# Substitutions in a nanobody against a TSCPD domain protein

The target is a TSCPD domain-containing protein from Desulfuromonadales, and the sequence used may represent only one domain of it.

Target sequence: MTKSPRQRKLTGATYEISTGCGCVYVTCNDQDGQLFEVFAKLGKSGGCGSAIMEGLGRSISIGLRSGVDPADLVKTLQGIQCHRPPSCVDAVAKAVLEHVYSVEK

The site lay mainly on helices near the target's C-terminus and on the adjoining loops. It mixed nonpolar side chains (Val74, Leu97, Val103) with the aromatic Tyr101 and charged residues (Lys94, Glu98, Glu104).

Starting nanobody (VHH): QVQLQESGGGLVQPGGSLRLSCAASGSISDPFAMGWYRQAPGKQREPVAISFSSGTTNYAEPVKGRFTISRDNAQNKVYLQMNSLKPEDTAVYYCWLLGLYTFENSWGQGTQVTVSS

Modelled complex:
Amino acid sequence: MTKSPRQRKLTGATYEISTGCGCVYVTCNDQDGQLFEVFAKLGKSGGCGSAIMEGLGRSISIGLRSGVDPADLVKTLQGIQCHRPPSCVDAVAKAVLEHVYSVEK
Amino acid sequence: QVQLQESGGGLVQPGGSLRLSCAASGSISDPFAMGWYRQAPGKQREPVAISFSSGTTNYAEPVKGRFTISRDNAQNKVYLQMNSLKPEDTAVYYCWLLGLYTFENSWGQGTQVTVSS
């Protein structure tokens, strides 16, 4: 698989999701009517959690651009637990799932 | 297993209104989404209105401003208020539920809506 080229302008939505560690902001961008990239950000900046969320978003985006089915990503990420549920990873899965089923993209 | 039963369909004149109801029963804990799809003769089933567990509601462009989805979580019901109906809205309307952890679709039997003079 090779990574699809990115257009300079994309459209999408950002989802705010409450977690045990605060809000997570998940941006889902589309290209050609398909989910193309995901960015994930904690409301609190500068910590290791923020770096991990950025890494997760980048890894998901590479997968999507390489033809990975978003449904497979959701199945892998949803329900992952942490000490203060819902976890930030589960939040990303739910944002992706809502975006995939949204009719107002 | 979740069972969905629609009601409220019927024949109505253009410009009229109908309210569809859907009762969900069975093993329902936390659906990720509930909503309405429709299928006109000779066409593919298409989404109409979706209510997500986040509280977000979405509407297909042809029905935006005319249809309103609402939920009664205490009674496990979802409603579709359809106003300013047009002949193009004629279809079988299906209640739909997406399970939170199974990602499985559940469908009702459908209720006919006919908009005709």

Residues are numbered sequentially along each chain, not by an antibody scheme. All structures and effects on binding were computed, and none was tested by experiment.

The nanobody met the site with all three complementarity-determining loops (CDR1, CDR2 and CDR3) and parts of its framework. Each mutant was made from the best design so far, called the incumbent, and compared with it. Substitutions always refer to the nanobody.

## Phe32Ser

Phe32Ser was predicted to weaken binding. In CDR1, the phenylalanine ring had rested against target Lys94, Leu97 and Glu98, neighbors on one helix. Serine kept the contact with Leu97 and made a hydrogen bond to target Gln78, but no longer reached the other two.

Contacts shifted elsewhere too: CDR2 gained some packing, while nanobody Tyr59 lost its backbone hydrogen bond to target Glu104. A small polar group was probably a poor exchange for a ring that covered so much helix. The starting design remained the incumbent.

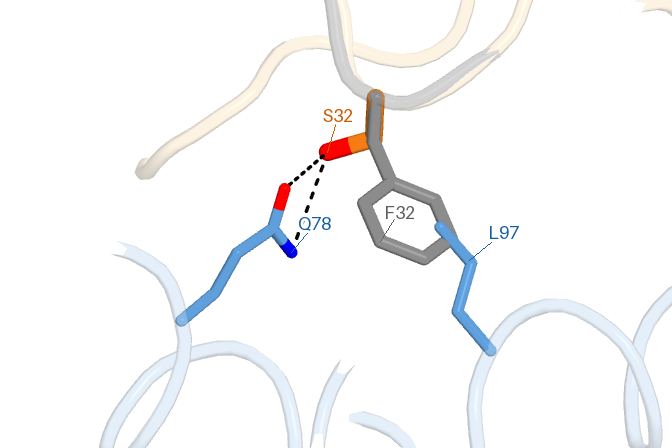
Phe32Ser near target Gln78 and Leu97, with the old binder laid onto the new pose, the old side chain in gray, the new one in orange and target residues in blue. In every panel, a dashed line is a polar contact in that particular model; the text follows the consensus of the predictions, so the two can differ.

## Phe32Leu

With Phe32Leu, the modelled interface deteriorated sharply. The mutant could not be placed reliably on the target, so no new contacts could be read. Leucine is hydrophobic, but its branched shape may not have replaced a flat ring against target Lys94, Leu97 and Glu98. The contacts did not explain why it fared worse than serine. Phe32 stayed.

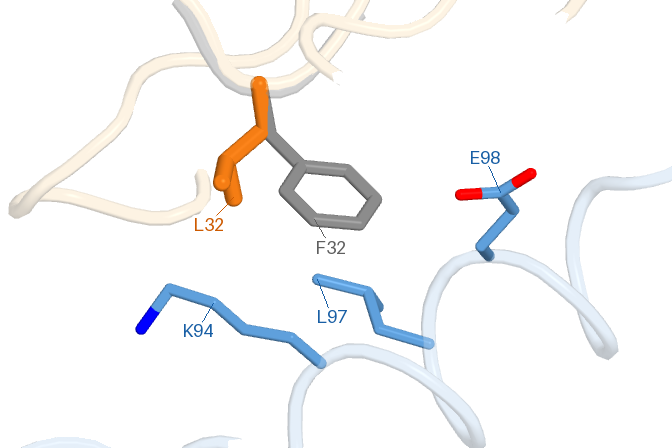
Phe32Leu laid onto the earlier design's pose, beside target Lys94, Leu97 and Glu98.

## Phe32Met/Phe52Met/Leu98Gln

Phe32Met/Phe52Met/Leu98Gln was expected to hurt binding badly, and it yielded no trustworthy binding mode. Besides Phe32, it replaced CDR2's Phe52, which had lain against target Glu98, Tyr101 and Ser102, and CDR3's Leu98, which had met target Leu97 and Tyr101.

Two rigid rings became flexible chains and a nonpolar residue became polar, plausibly loosening the hydrophobic center of the interface. No single substitution could be blamed, and all were discarded.

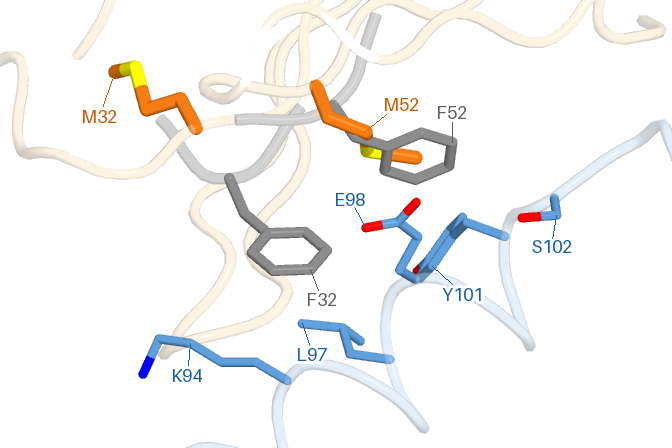
Phe52Met and Phe32Met laid onto the earlier design's pose, with target Lys94, Leu97, Glu98, Tyr101 and Ser102.

## Phe32Met/Asn58Arg/Leu100Glu

Phe32Met/Asn58Arg/Leu100Glu was far inferior by the score, and its position on the target was uncertain. Asn58 in CDR2 had hydrogen-bonded to target Ser102 and the backbone of Val103, while fitting against both and Glu104. Leu100 in CDR3 had only grazed target Lys94.

Arginine is probably too long to reproduce asparagine's close-range bonds. Glutamate might in principle pair with a lysine, but any benefit was invisible in a mutant that also lacked the Phe32 ring. The incumbent was unchanged.

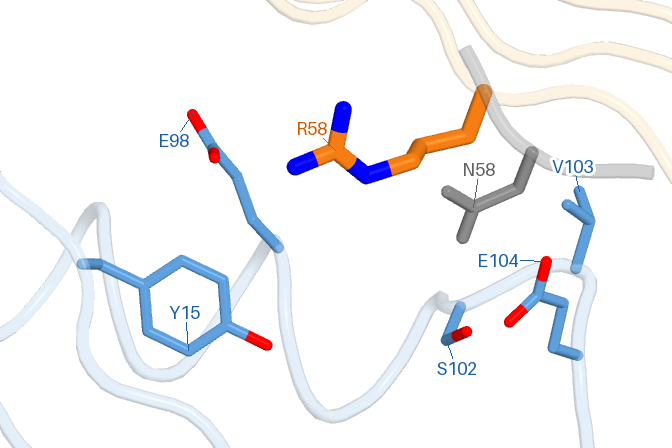
Asn58Arg with target Tyr15, Glu98, Ser102, Val103 and Glu104.

## Ile50Asn/Phe52Arg/Ser54Asn

The CDR2 mutant Ile50Asn/Phe52Arg/Ser54Asn was predicted to bind much more weakly. Ile50 had sat at the fringe of target Tyr101 and Val103, Phe52 had covered the helix around Tyr101, and Ser54 had hydrogen-bonded to target Glu98.

No dependable model of the new complex emerged. Arginine might seem a natural partner for Glu98, but here it cost an aromatic contact, and the effects of the three substitutions could not be separated. None was kept.

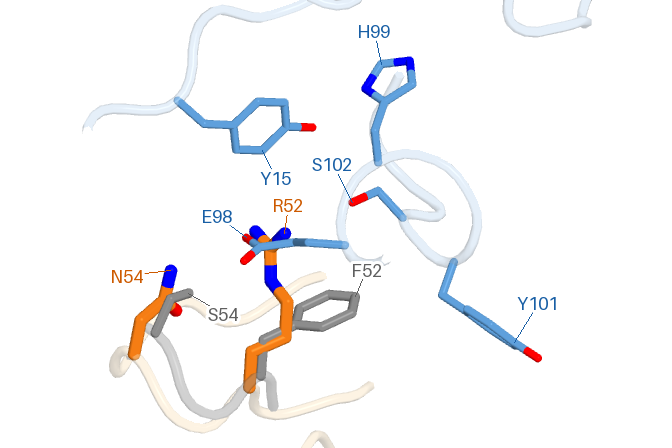
Phe52Arg and Ser54Asn laid onto the earlier design's pose, near target Tyr15, Glu98, His99, Tyr101 and Ser102.

## Leu100Tyr

Leu100Tyr was predicted to strengthen binding. Where leucine had hardly reached target Lys94, tyrosine settled against Gln78, Asp90, Lys94 and Leu97 of the target. It hydrogen-bonded to both the side chain and the backbone of Asp90, and its own backbone bonded to Gln78. Nanobody Phe103 also gained contact with target Ala71.

Tyrosine offers a broad ring tipped with a hydroxyl, which probably suited a patch with nonpolar surface beside an acidic group. An underused position had become an anchor, and this mutant became the incumbent.

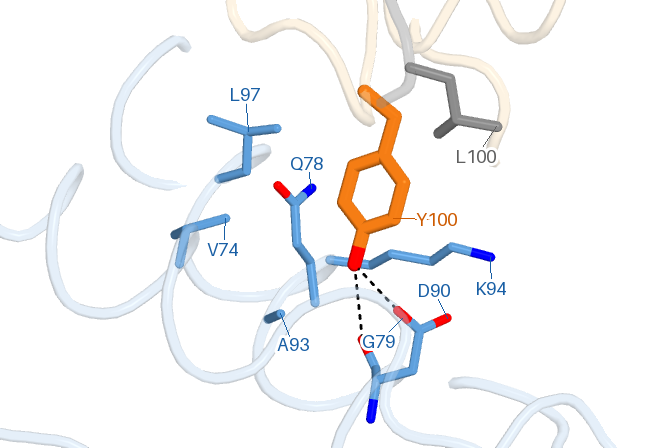
Leu100Tyr among target Val74, Gln78, Gly79, Asp90, Ala93, Lys94 and Leu97.

## Phe52Ile/Asn58Ser/Phe103Gly

The modelled interface deteriorated greatly with Phe52Ile/Asn58Ser/Phe103Gly, leaving no credible arrangement of the two proteins. Every substitution shrank an interface residue. Phe52 lost its ring, Asn58 lost the amide it had presented to the target's tail, and Phe103 in CDR3 lost the entire side chain that had covered target Ala71, Val74, Lys75 and Gln78. The combined loss of surface was a likely cause, and the mutant was set aside.

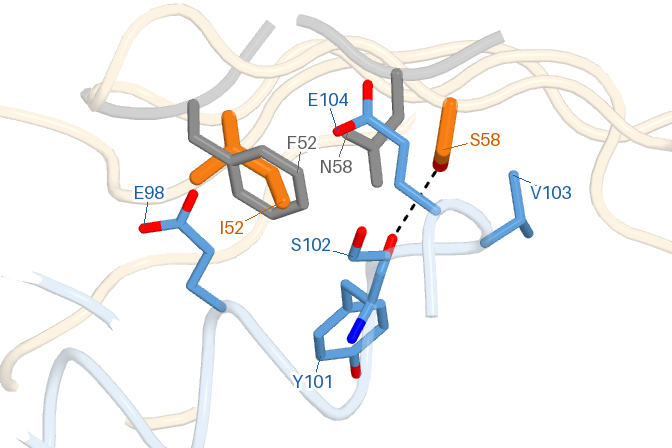
Asn58Ser and Phe52Ile beside target Glu98, Tyr101, Ser102, Val103 and Glu104.

## Phe52Val

Phe52Val was far inferior by the score. This one change was enough to make the placement of the nanobody unreliable. Valine is nonpolar but short, and presumably could not span target Glu98, Tyr101 and Ser102 as the ring had.

The result isolated a position previously changed only in combinations. The methionine, arginine and isoleucine mutants were all consistent with a need for the ring, and Phe52 was retained.

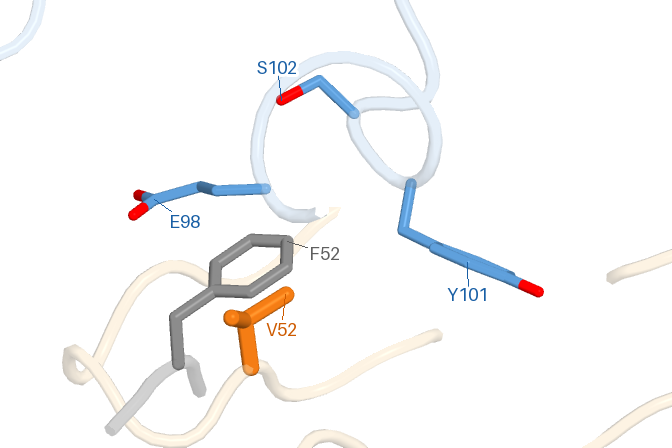
Phe52Val with target Glu98, Tyr101 and Ser102.

## Tyr101Leu

Tyr101Leu left predicted binding about the same. The nanobody's Tyr101, in CDR3, had only brushed target Gln78 and Gly79, and leucine did likewise. An aromatic residue at the rim, with little surface engaged, apparently had little to lose. The incumbent kept its tyrosine.

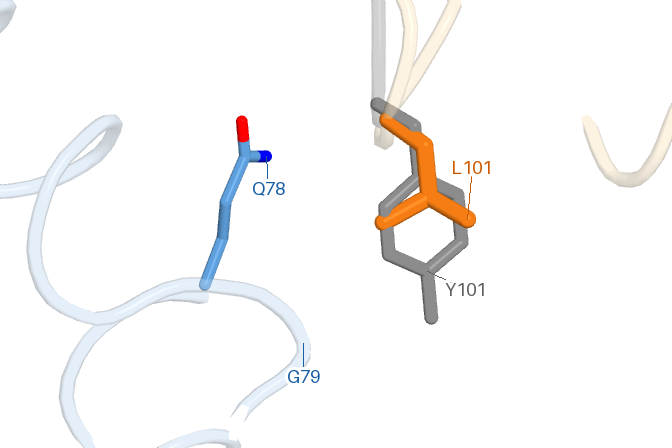
Nanobody Tyr101Leu near target Gln78 and Gly79.

## Phe103Leu

The Phe103Leu mutant was predicted to bind more tightly. Phenylalanine had contacted target Ala71, Val74, Lys75 and Gln78. Leucine kept Val74 and Lys75 and engaged target Leu97, with Ala71 and Gln78 dropping out in this model.

The gain therefore seemed to come from fit, since no contact surface was obviously added. A compact aliphatic side chain may have nestled better between the target's Val74 and Leu97. Leu103 joined Tyr100 in the new incumbent.

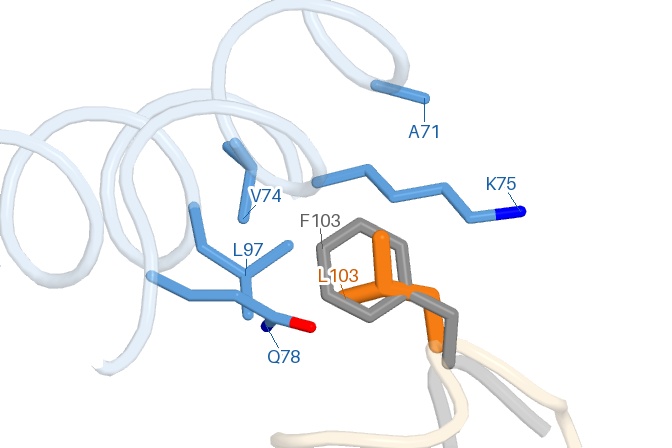
Phe103Leu against target Ala71, Val74, Lys75, Gln78 and Leu97.

## Ser53Asp

Ser53Asp was expected to hurt binding. Ser53 in CDR2 had no stable contact with the target, whereas aspartate formed a salt bridge with target Lys94. The nanobody's Ser54 backbone and Tyr100 also made new hydrogen bonds to target Glu98.

However, nanobody Phe32 lost its contacts with target Lys94, Leu97 and Glu98. The polar gains probably did not repay that loss, echoing the cost of replacing Phe32 directly. A new salt bridge has to be weighed against what changes around it. Ser53 stayed.

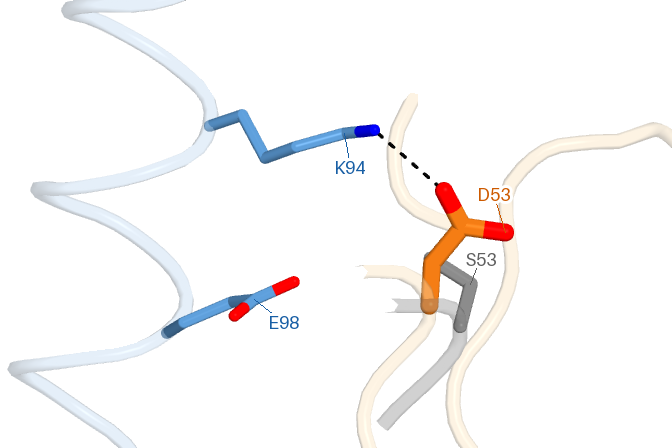
Ser53Asp with target Lys94 and Glu98.

## Asn105Glu

Asn105Glu was roughly level with the incumbent by the score. Both the old and new CDR3 side chains made only glancing contact with target Tyr101. The added charge found no partner on the target, which may explain the indifference, and it was not carried forward.

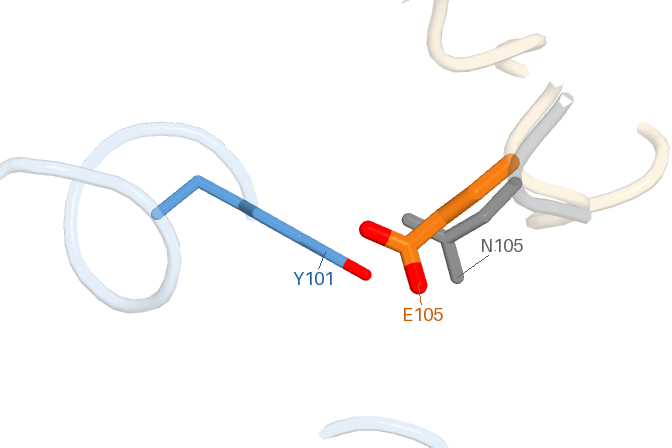
Asn105Glu near target Tyr101.

## Ser54Thr/Thr56Arg/Tyr59Phe

The modelled interface improved with Ser54Thr/Thr56Arg/Tyr59Phe, all in CDR2. Ser54 and Thr56 had each hydrogen-bonded to target Glu98. Thr54 preserved its bond and, with an extra methyl group, added packing against target Ile17 and Glu98. Arg56 formed a salt bridge with Glu98, lay against it and target Tyr15, and hydrogen-bonded to the backbone of target Glu16. Phe59 kept the backbone hydrogen bond to target Glu104 that tyrosine had made.

The loop thus reached a target strand while keeping hold of the helix. The new contacts pointed to positions 54 and 56, although no substitution was tested alone. All three passed into the incumbent.

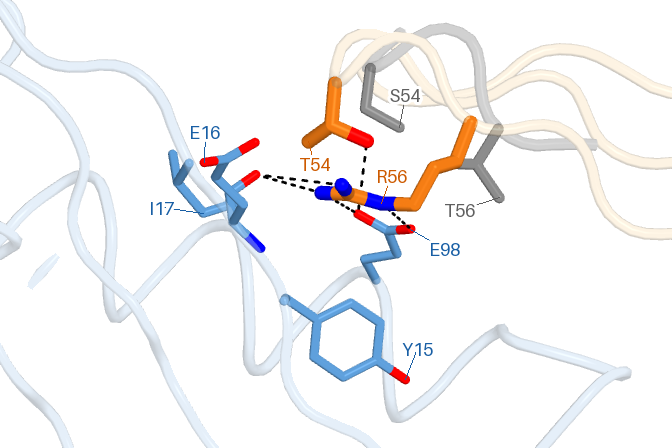
Thr56Arg and Ser54Thr with target Tyr15, Glu16, Ile17 and Glu98.

## Leu98His

Leu98His was predicted to weaken binding substantially. Like leucine, histidine contacted target Leu97 and Tyr101, and it even added a hydrogen bond to that tyrosine. Elsewhere, nanobody Thr54 lost its packing on target Ile17, as did Arg56 on target Tyr15.

A rigid, polar ring may have fitted this nonpolar spot poorly and shifted the nanobody, though the contacts only partly explained so large a drop. Leu98 was retained.

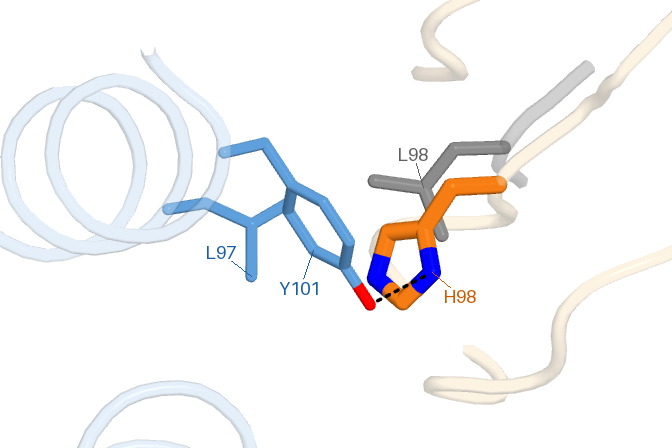
Leu98His against target Leu97 and Tyr101.

## Phe59His

Phe59His was expected to make little difference to binding. The hydrogen bond to target Glu104 persisted, as it came from the nanobody's backbone. Tyrosine, phenylalanine and histidine had now all supported it, suggesting that the type of ring mattered little. Phe59 remained in the incumbent.

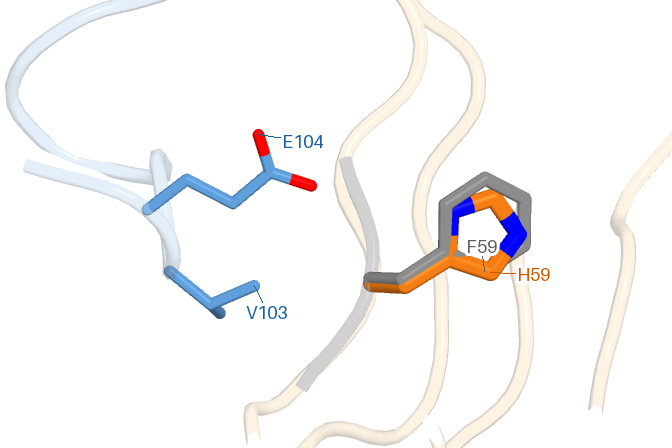
Phe59His near target Val103 and Glu104.

## Thr57Lys

The Thr57Lys mutant was predicted to bind about as well as the incumbent. Threonine in CDR2 had been only marginally in contact with target Glu104, and lysine came no closer to forming a salt bridge. Opposite charges help little unless the geometry brings them together. The substitution was not adopted.

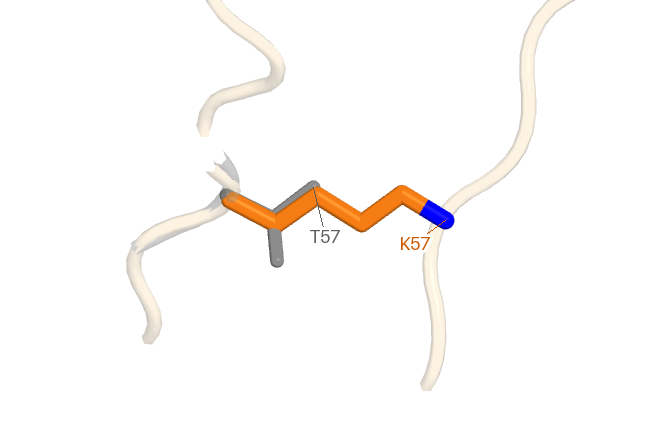
Thr57Lys, with no target residue close enough to be drawn.

## Asn58Phe

Asn58Phe was expected to hurt binding severely, and the complex could no longer be modelled with confidence. Phenylalanine is bulkier than asparagine and lacks the amide for hydrogen bonding to target Ser102 and the Val103 backbone. Together with the earlier combinations containing arginine or serine, this suggested that both the size and the polarity of Asn58 mattered. It was left in place.

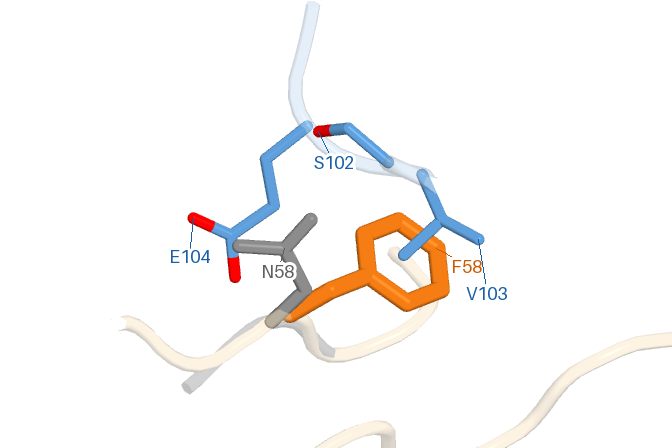
Asn58Phe laid onto the earlier design's pose, with target Ser102, Val103 and Glu104.

## Leu98Phe

With Leu98Phe, the modelled interface deteriorated drastically, and no reliable placement was found. Phenylalanine preserved the nonpolar character that had suited target Leu97 and Tyr101, so shape was the likelier problem. Neither ring tried here had replaced the branched leucine, hinting at a tight space. The incumbent stood.

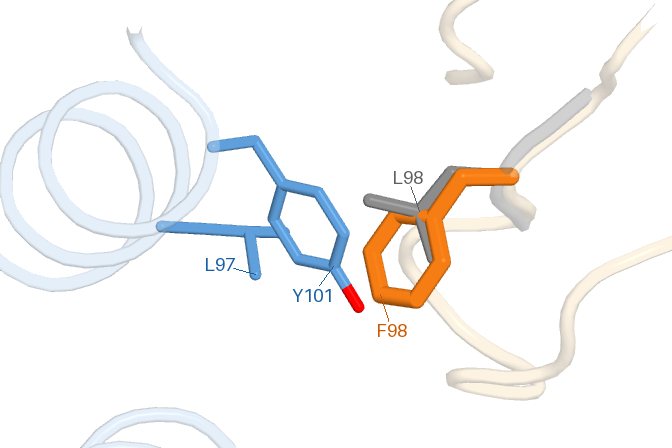
Leu98Phe laid onto the earlier design's pose, beside target Leu97 and Tyr101.

## Tyr100Leu

Tyr100Leu, a return to the starting residue, was predicted to bind far more weakly. The hydrogen bonds to target Asp90 and Gln78 disappeared, along with the packing on Asp90, Lys94 and Leu97, leaving only a faint contact with Gln78. The tyrosine evidently still mattered after the changes at other positions, and it was kept.

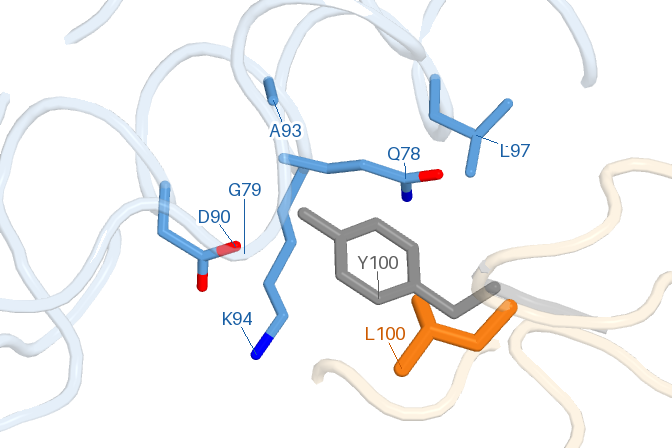
Tyr100Leu with target Gln78, Gly79, Asp90, Ala93, Lys94 and Leu97.

## The resulting nanobody

The best design overall carried Ser54Thr/Thr56Arg/Tyr59Phe/Leu100Tyr/Phe103Leu. It was far superior to the starting nanobody by the score, and its interface was predicted with confidence.

Final sequence: QVQLQESGGGLVQPGGSLRLSCAASGSISDPFAMGWYRQAPGKQREPVAISFSTGRTNFAEPVKGRFTISRDNAQNKVYLQMNSLKPEDTAVYYCWLLGYYTLENSWGQGTQVTVSS

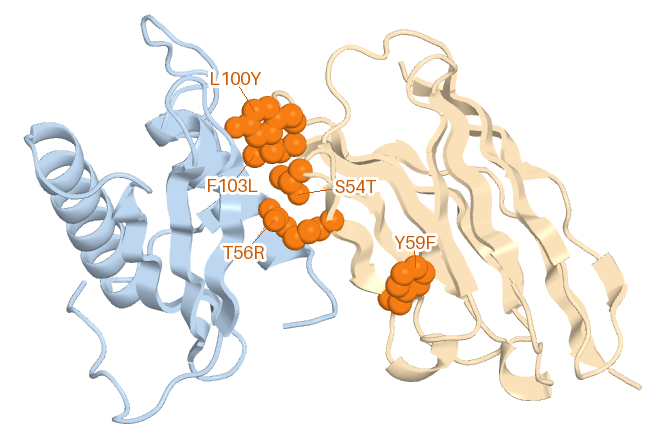
The whole final complex, with the target in pale blue, the nanobody in pale orange and side chains that differ from the start as orange spheres.

## What this target wants from a binder

The predictions favored a closely fitted nonpolar center over the target helix running from Lys94 to Tyr101. On the nanobody, that meant phenylalanine at 32 and 52 and leucine at 98, with Trp96, which was never varied, also meeting target Tyr101. Leucine was preferred to phenylalanine at 103, beside target Val74 and Leu97.

Around that center, the models favored polar groups with the right reach. Nanobody Tyr100 tied its ring contacts to hydrogen bonds with target Asp90, and Asn58 held the tail at target Ser102 and Val103. Thr54 and Arg56, supported only as part of a combination, linked target Glu98 to the strand from Tyr15 to Ile17. Nanobody positions 57, 59, 101 and 105 tolerated the replacements tried without clear gain.

The predictions argued against removing the rings at 32, 52 or 100, putting a ring at 58 or 98, and accepting a new salt bridge or hydrogen bond at the expense of established packing.